A nanobody against ferrous iron transport protein A

A phenylalanine on a strand, with a nearby helix bearing tryptophan and isoleucine, marks this site on ferrous iron transport protein A from Burkholderiales. The binder is a 121-residue nanobody. All structures and outcomes here are model predictions, untested by experiment.

Target: MRPEVSVPVTLDDALLRQPLQVDGIDVTGAPPEWATWLSDIGFVPGERVMLLHRAAMGGDPLVARIGLSTFALRRAEAACIQVSVPAGA

Starting nanobody: QVQLQESGGGLVQPGGSLRLSCAASGRTLSRLSISWFRQAPGKEREFVAVARWGGFENFYADSVQGRFTVSRDDAKNTVYLQMNSLKPEDTAVYYCAILLGDEDDEVYEYWGQGTQVTVSS

Co-folded model of the target and the binder:
Amino acid sequence: MRPEVSVPVTLDDALLRQPLQVDGIDVTGAPPEWATWLSDIGFVPGERVMLLHRAAMGGDPLVARIGLSTFALRRAEAACIQVSVPAGA
Amino acid sequence: QVQLQESGGGLVQPGGSLRLSCAASGRTLSRLSISWFRQAPGKEREFVAVARWGGFENFYADSVQGRFTVSRDDAKNTVYLQMNSLKPEDTAVYYCAILLGDEDDEVYEYWGQGTQVTVSS
Repeated sequence: MRPEVSVPVTLDDALLRQPLQVDGIDVTGAPPEWATWLSDIGFVPGERVMLLHRAAMGGDPLVARIGLSTFALRRAEAACIQVSVPAGA
Repeated sequence: QVQLQESGGGLVQPGGSLRLSCAASGRTLSRLSISWFRQAPGKEREFVAVARWGGFENFYADSVQGRFTVSRDDAKNTVYLQMNSLKPEDTAVYYCAILLGDEDDEVYEYWGQGTQVTVSS
């Protein structure tokens, strides 16, 4: 049996228009209050997420769909959002 | 469908101020981030500012930081761009825009028609 490859990523490194789910928020190296703020927007484990836009030079902003909302993120904020491909998709 | 209409552009002297409006119809702007872009003749469209929701601070391109302020009035379904200390380099057509996703993961991009801002002595 071959092991399945799982590559954890953060939202700031996601492919555009790739359907993903939120695994959690890791604010190591970021302001700790961002964990509550991002969770309040809807970035909570199990929620659907997709990166819709990133700036041409790789800076701010990134725009993400989170659930049925859209939210503009700084790259540093998006780097806190852990994502993966939905398992039962 | 969603329609966006910018207004408030005009001719202003360097150092002057203008306030742009972006009125939306067909969908409420709540829980959507709304961006302002601008395009000068012969240049690519560039990001200016984004109005965020949920208590997050808005943010701006470096070239306008400290001079421009974006705000929203959800009751009027309108976003504003207050432009102060205007420079000739701010001359451009200004657009507001939104991105929407649907349940099928399709992405829709809506832009207004633009409003001209000219900064000239």

Numbering runs sequentially along each chain, without an antibody scheme. The nanobody's CDR1 loop runs beside target residues S69 to A72, including that phenylalanine, F71. CDR2 spans the target from helical W37 and I41 to P61 and R74, while CDR3 lies over target L52, H53, V63 and R65. Every change is to the nanobody, and each mutant is compared with the working design, the best one so far.

The first mutant is G55→P, at a CDR2 glycine with no lasting target contact. The modelled interaction stays about the same. Proline rests against target W37 and I41, but the nanobody's S33 loses a backbone hydrogen bond to target T70, perhaps offsetting the gain. The glycine stays.

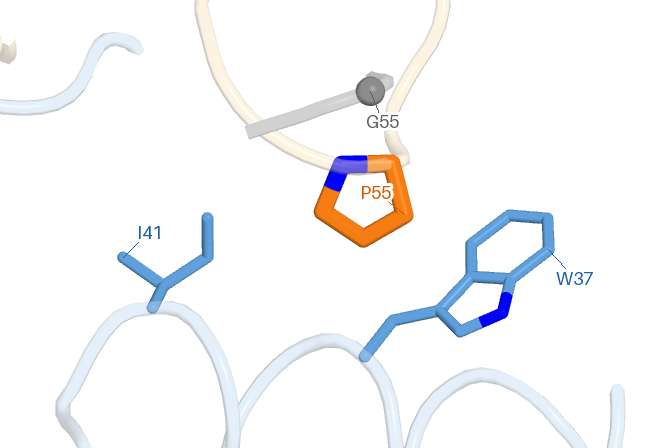
G55→P near target W37 and I41, with the old side chain gray, the new orange and target residues blue. The close-ups each come from a single predicted structure, whose polar contacts are dashed; the text follows the consensus of the predictions, so the two can differ.

S33→A changes a CDR1 serine that pairs its backbone with target T70, packs against F71 and A72, and hydrogen-bonds to the A72 backbone. The modelled interaction gets stronger, and this becomes the working design. Alanine gives up the A72 bond but keeps the F71 contact and adds backbone bonding to T70. A small nonpolar side chain probably lets the backbones sit snugly together.

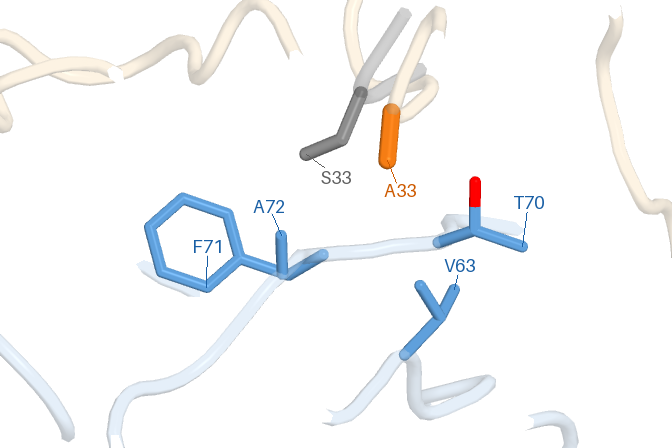
S33→A with target T70, F71 and A72.

Next come A33→D, W53→G and L100→I. A33 lies against target T70 and F71, W53 in CDR2 covers target I41, S69 and F71 and bonds to the T70 backbone, and L100 in CDR3 grazes T70. The modelled interaction is much weaker. Glycine makes no lasting contact, isoleucine still grazes, and the nanobody's D33 and R31 both lack backbone pairing with T70. Losing the large ring and crowding a charge against the strand could each contribute.

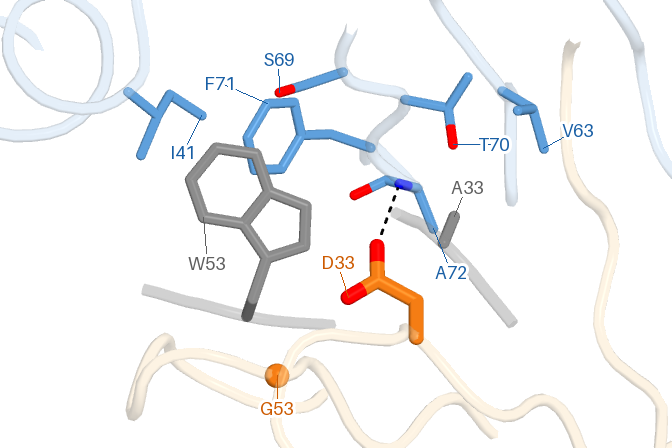
A33→D and W53→G with target I41, T70, F71 and A72.

R31→N, L32→P and L99→I follow. R31 hydrogen-bonds to target S69 and the backbones of I41 and T70, L32 brushes T70, and L99 packs against target L52. This mutant has a far weaker modelled interaction. Asparagine only skims T70, proline loses touch, and isoleucine shifts to target H53 and V63. The nanobody's A33 also lets go of T70 and F71, suggesting that CDR1 has been displaced, despite new CDR3 bonds to target R17.

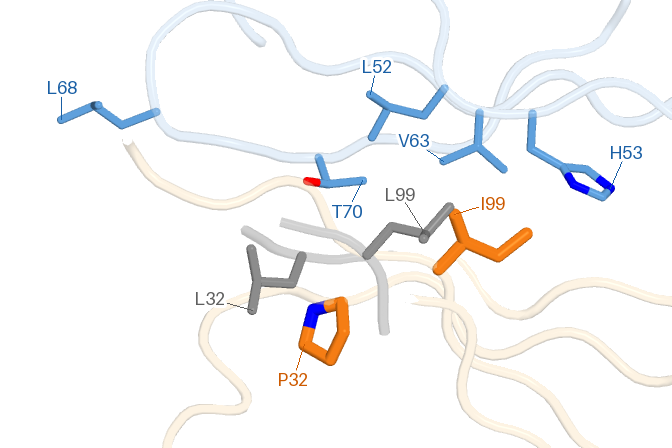
L99→I and L32→P with target L52, H53, V63 and T70.

Another mutant combines L32→Y, R52→K and V107→T. L32 grazes target T70, R52 holds target F71 and A72 and forms a salt bridge with E77, and V107 lies on target R17 and L52. The modelled interaction weakens sharply. Yet lysine keeps the arginine's contacts, tyrosine bonds to the target L68 backbone, and threonine bonds to R17. The nanobody's W53 slips off target S69, but the contacts hardly explain so large a drop.

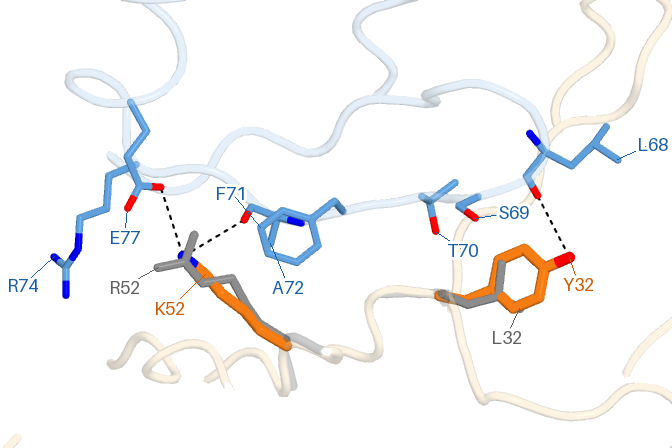
R52→K and L32→Y with target L68, T70, F71 and E77.

W53→G, F56→A and E103→D come together. W53 and F56 share target I41 and F71, F56 also reaches W37, and the E103 backbone bonds to target R48. The result is a much weaker modelled interaction. Glycine loses contact, alanine keeps only W37, and aspartate just brushes target R65. Removing both rings probably uncovers the hydrophobic patch, and CDR1 loses bonds to target T70 too.

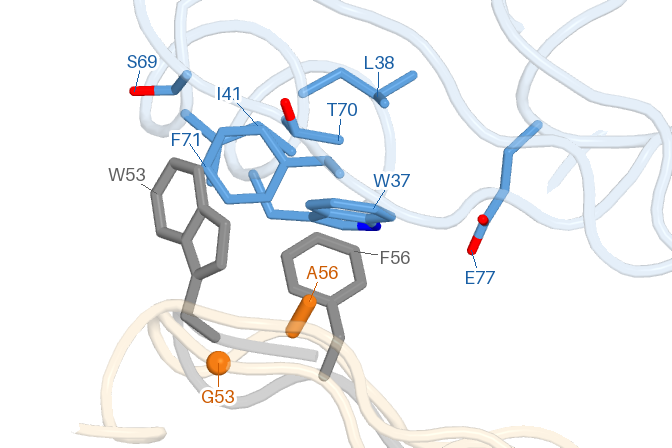
F56→A and W53→G with target W37, I41 and F71.

D102→Y replaces a CDR3 aspartate whose backbone bonds to target R65. The modelled interaction gets weaker. That bond survives, so the contacts offer no explanation, although losing a negative charge near an arginine may matter.

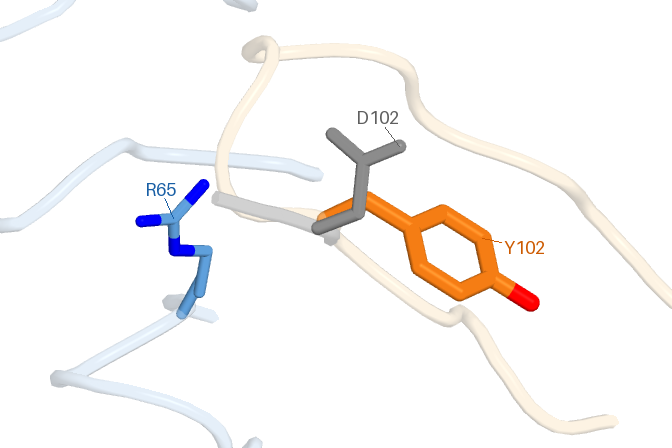
D102→Y beside target R65.

With A33→N, W53→F and G101→A, the changes fall on the alanine beside target T70, the tryptophan over target I41, S69 and F71, and a glycine grazing target R65. A weaker modelled interaction results. The new alanine packs against R65 and phenylalanine retains I41 and F71, but positions 31, 33 and 53 all lose their bonds to T70. Phenylalanine lacks tryptophan's ring NH, and asparagine may be too bulky for close backbone pairing.

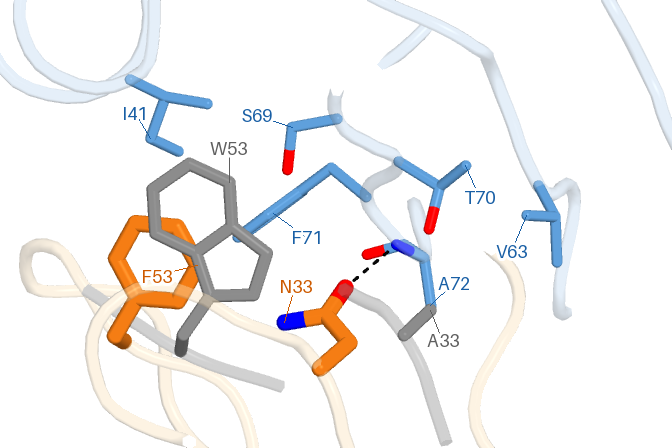
A33→N and W53→F with target I41, S69, T70 and F71.

F56→Y adds a hydroxyl to the ring lying on target W37, I41 and F71. There is little difference in the modelled interaction, and phenylalanine stays. Tyrosine covers the same residues, so the ring seems to be what this patch uses.

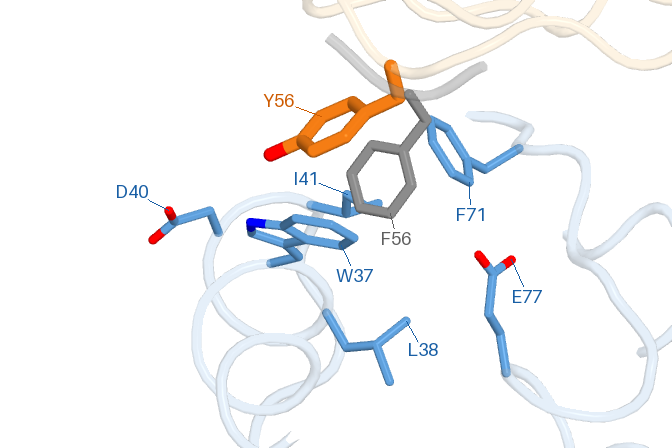
F56→Y with target W37, I41 and F71.

The next mutant carries R31→N, W53→A and E103→D. R31 and W53 both engage target I41, S69 and T70, while E103 bonds through its backbone to target R48. The modelled interaction becomes far weaker. Aspartate gains a salt bridge to target R65, but the shortened residues at 31 and 53 barely reach the target, and the nanobody's A33 loses its T70 bonds. An outlying charge pair apparently cannot replace this central network.

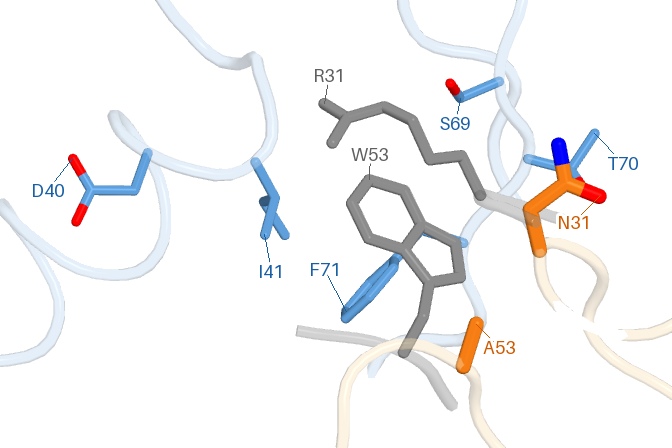
W53→A and R31→N with target I41, S69, T70 and F71.

A33→G, E57→Q and F59→M alter the alanine on target T70 and F71, a glutamate skimming target R74, and a phenylalanine against target P61, L73 and R74. Together they weaken the modelled interaction. Methionine keeps those contacts and adds target D60, and glutamine still skims R74. Glycine loses F71 and part of the T70 bonding. The missing methyl is a plausible cause, as is the charge lost near R74.

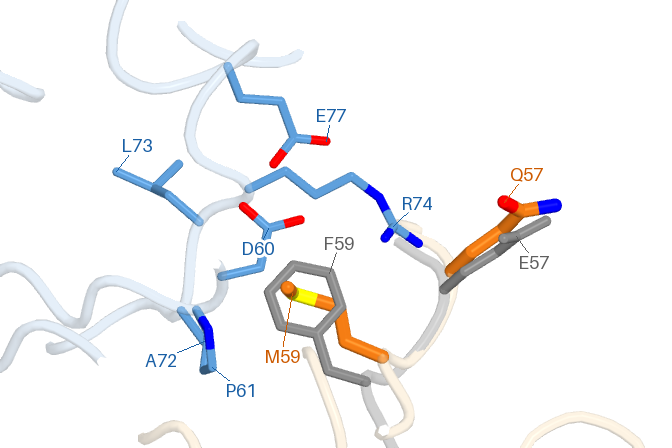
F59→M and E57→Q with target D60, P61, L73 and R74.

L32→I, G55→P and L99→F are then combined. L32 brushes target T70, G55 has no lasting contact, and L99 touches target L52. The modelled interaction strengthens, and all are carried into the working design. Isoleucine still only brushes T70, proline meets target W37 and I41, phenylalanine spans target L52, H53 and V63, and the nanobody's F56 reaches target W34. Broader hydrophobic coverage may help, but no single change can be credited, and proline alone made little difference earlier.

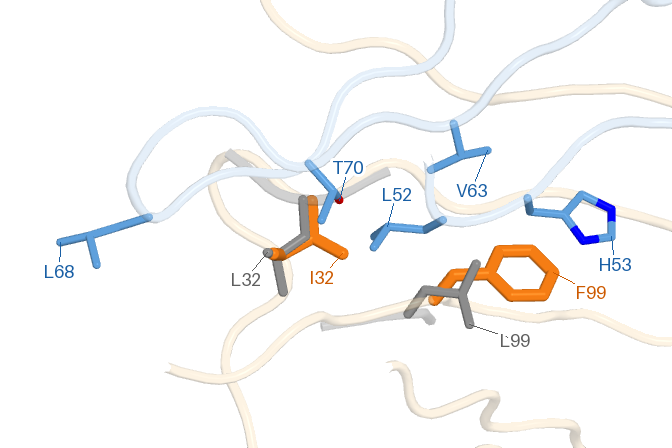
L99→F and L32→I with target L52, H53, V63 and T70.

R31→K, F56→Y and F59→W follow. R31 bonds to target I41, S69 and T70, F56 now spreads across target W34, W37, L38, I41, F71 and E77, and F59 touches target P61, L73 and R74. Here the modelled interaction is weaker. Lysine keeps only the backbone pairing, tyrosine covers less, tryptophan trades P61 and L73 for D60, and the nanobody's P55 leaves the helix. Since tyrosine was tolerated earlier, the other changes are likelier causes, though its surroundings now differ.

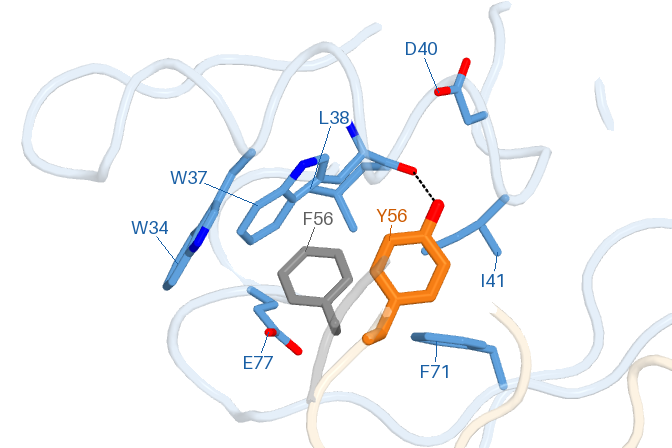
F56→Y with target W34, W37, L38, I41 and F71.

L100→I changes a leucine that lightly touches target L52 and T70. The modelled interaction is essentially unchanged, so leucine remains. Isoleucine grazes only L52, consistent with a position that contributes little.

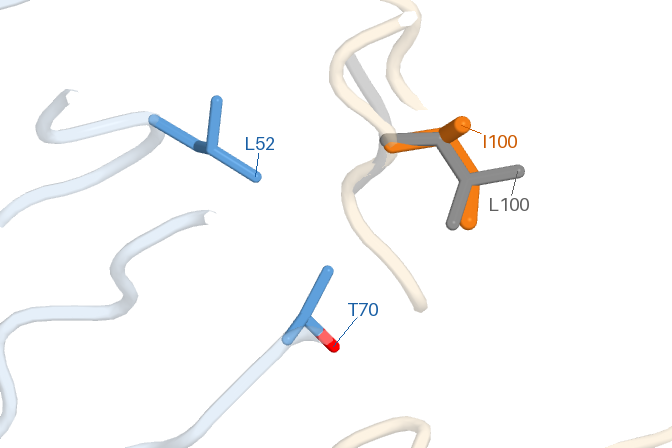
L100→I near target L52 and T70.

F59→I replaces the ring against target P61, L73 and R74. This gives a stronger modelled interaction and a new working design. Isoleucine keeps P61 and R74 but drops L73, and the nanobody's A33 loses contact with target A72. The contacts do not explain the gain, though a compact branched side chain may fit more easily here.

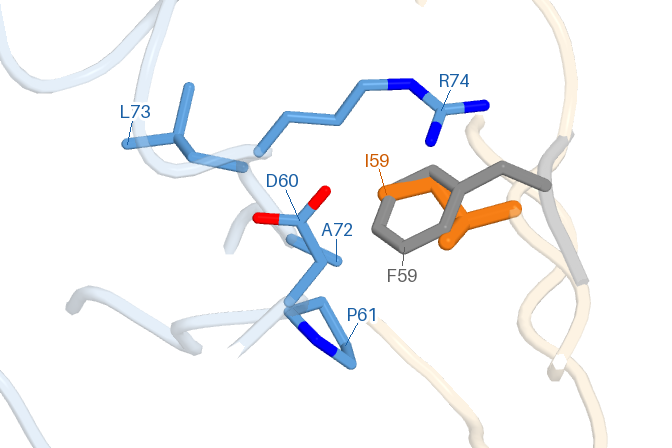
F59→I with target P61, L73 and R74.

R27→T shortens a CDR1 arginine that just reaches target L68. The modelled interaction holds about level, and the change is not kept. Threonine makes no lasting contact, suggesting a peripheral position, while the nanobody's D105 gains a salt bridge to target R48.

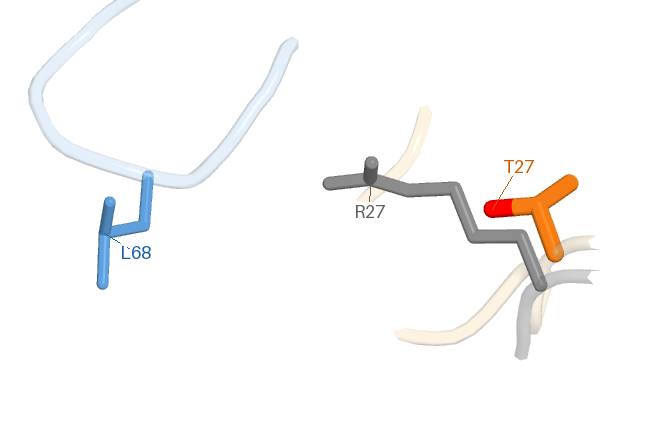
R27→T near target L68.

F99→L restores leucine in place of the ring on target L52, H53 and V63. The modelled interaction hardly moves, and phenylalanine stays. Leucine now covers the same residues, so the earlier combined gain probably does not depend on this ring.

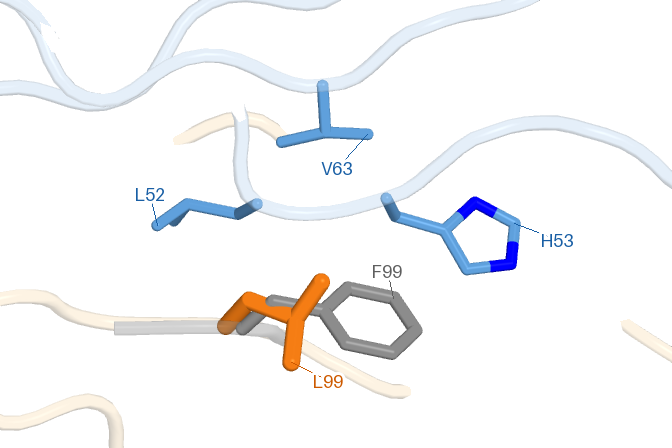
F99→L with target L52, H53 and V63.

The best design overall carries L32→I, S33→A, G55→P, F59→I and L99→F. Its modelled interaction is much stronger than the starting nanobody's, and its interface is predicted with confidence.

Final nanobody: QVQLQESGGGLVQPGGSLRLSCAASGRTLSRIAISWFRQAPGKEREFVAVARWGPFENIYADSVQGRFTVSRDDAKNTVYLQMNSLKPEDTAVYYCAIFLGDEDDEVYEYWGQGTQVTVSS

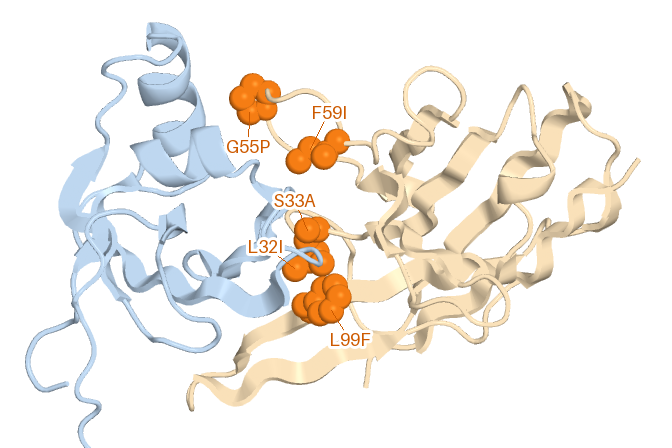
The final complex, with the target pale blue, the nanobody pale orange and side chains that differ from the start as orange spheres.

The predictions favor a binder that pairs its backbone with target T70 and covers the hydrophobic surface around target F71, I41 and W37. In this nanobody, that means alanine at 33, arginine at 31 to reach target S69 and the I41 backbone, tryptophan at 53 and an aromatic ring at 56. Around that core, they favor isoleucine at 59 against target P61 and R74, phenylalanine or leucine at 99 over target L52, H53 and V63, and aspartate over tyrosine at 102 near target R65. The nanobody's R52 and D105 supply salt bridges to target E77 and R65, though neither was changed alone. Its I32 and P55 are supported only as part of a combination, and positions 27 and 100 tolerate the changes tried.

The predictions argue against shrinking the rings at 53 and 56, replacing R31, or putting aspartate, asparagine or glycine at 33, although this evidence comes from combined changes. Above all, they disfavor designs that loosen the pairing with target T70, even when new contacts appear at the rim.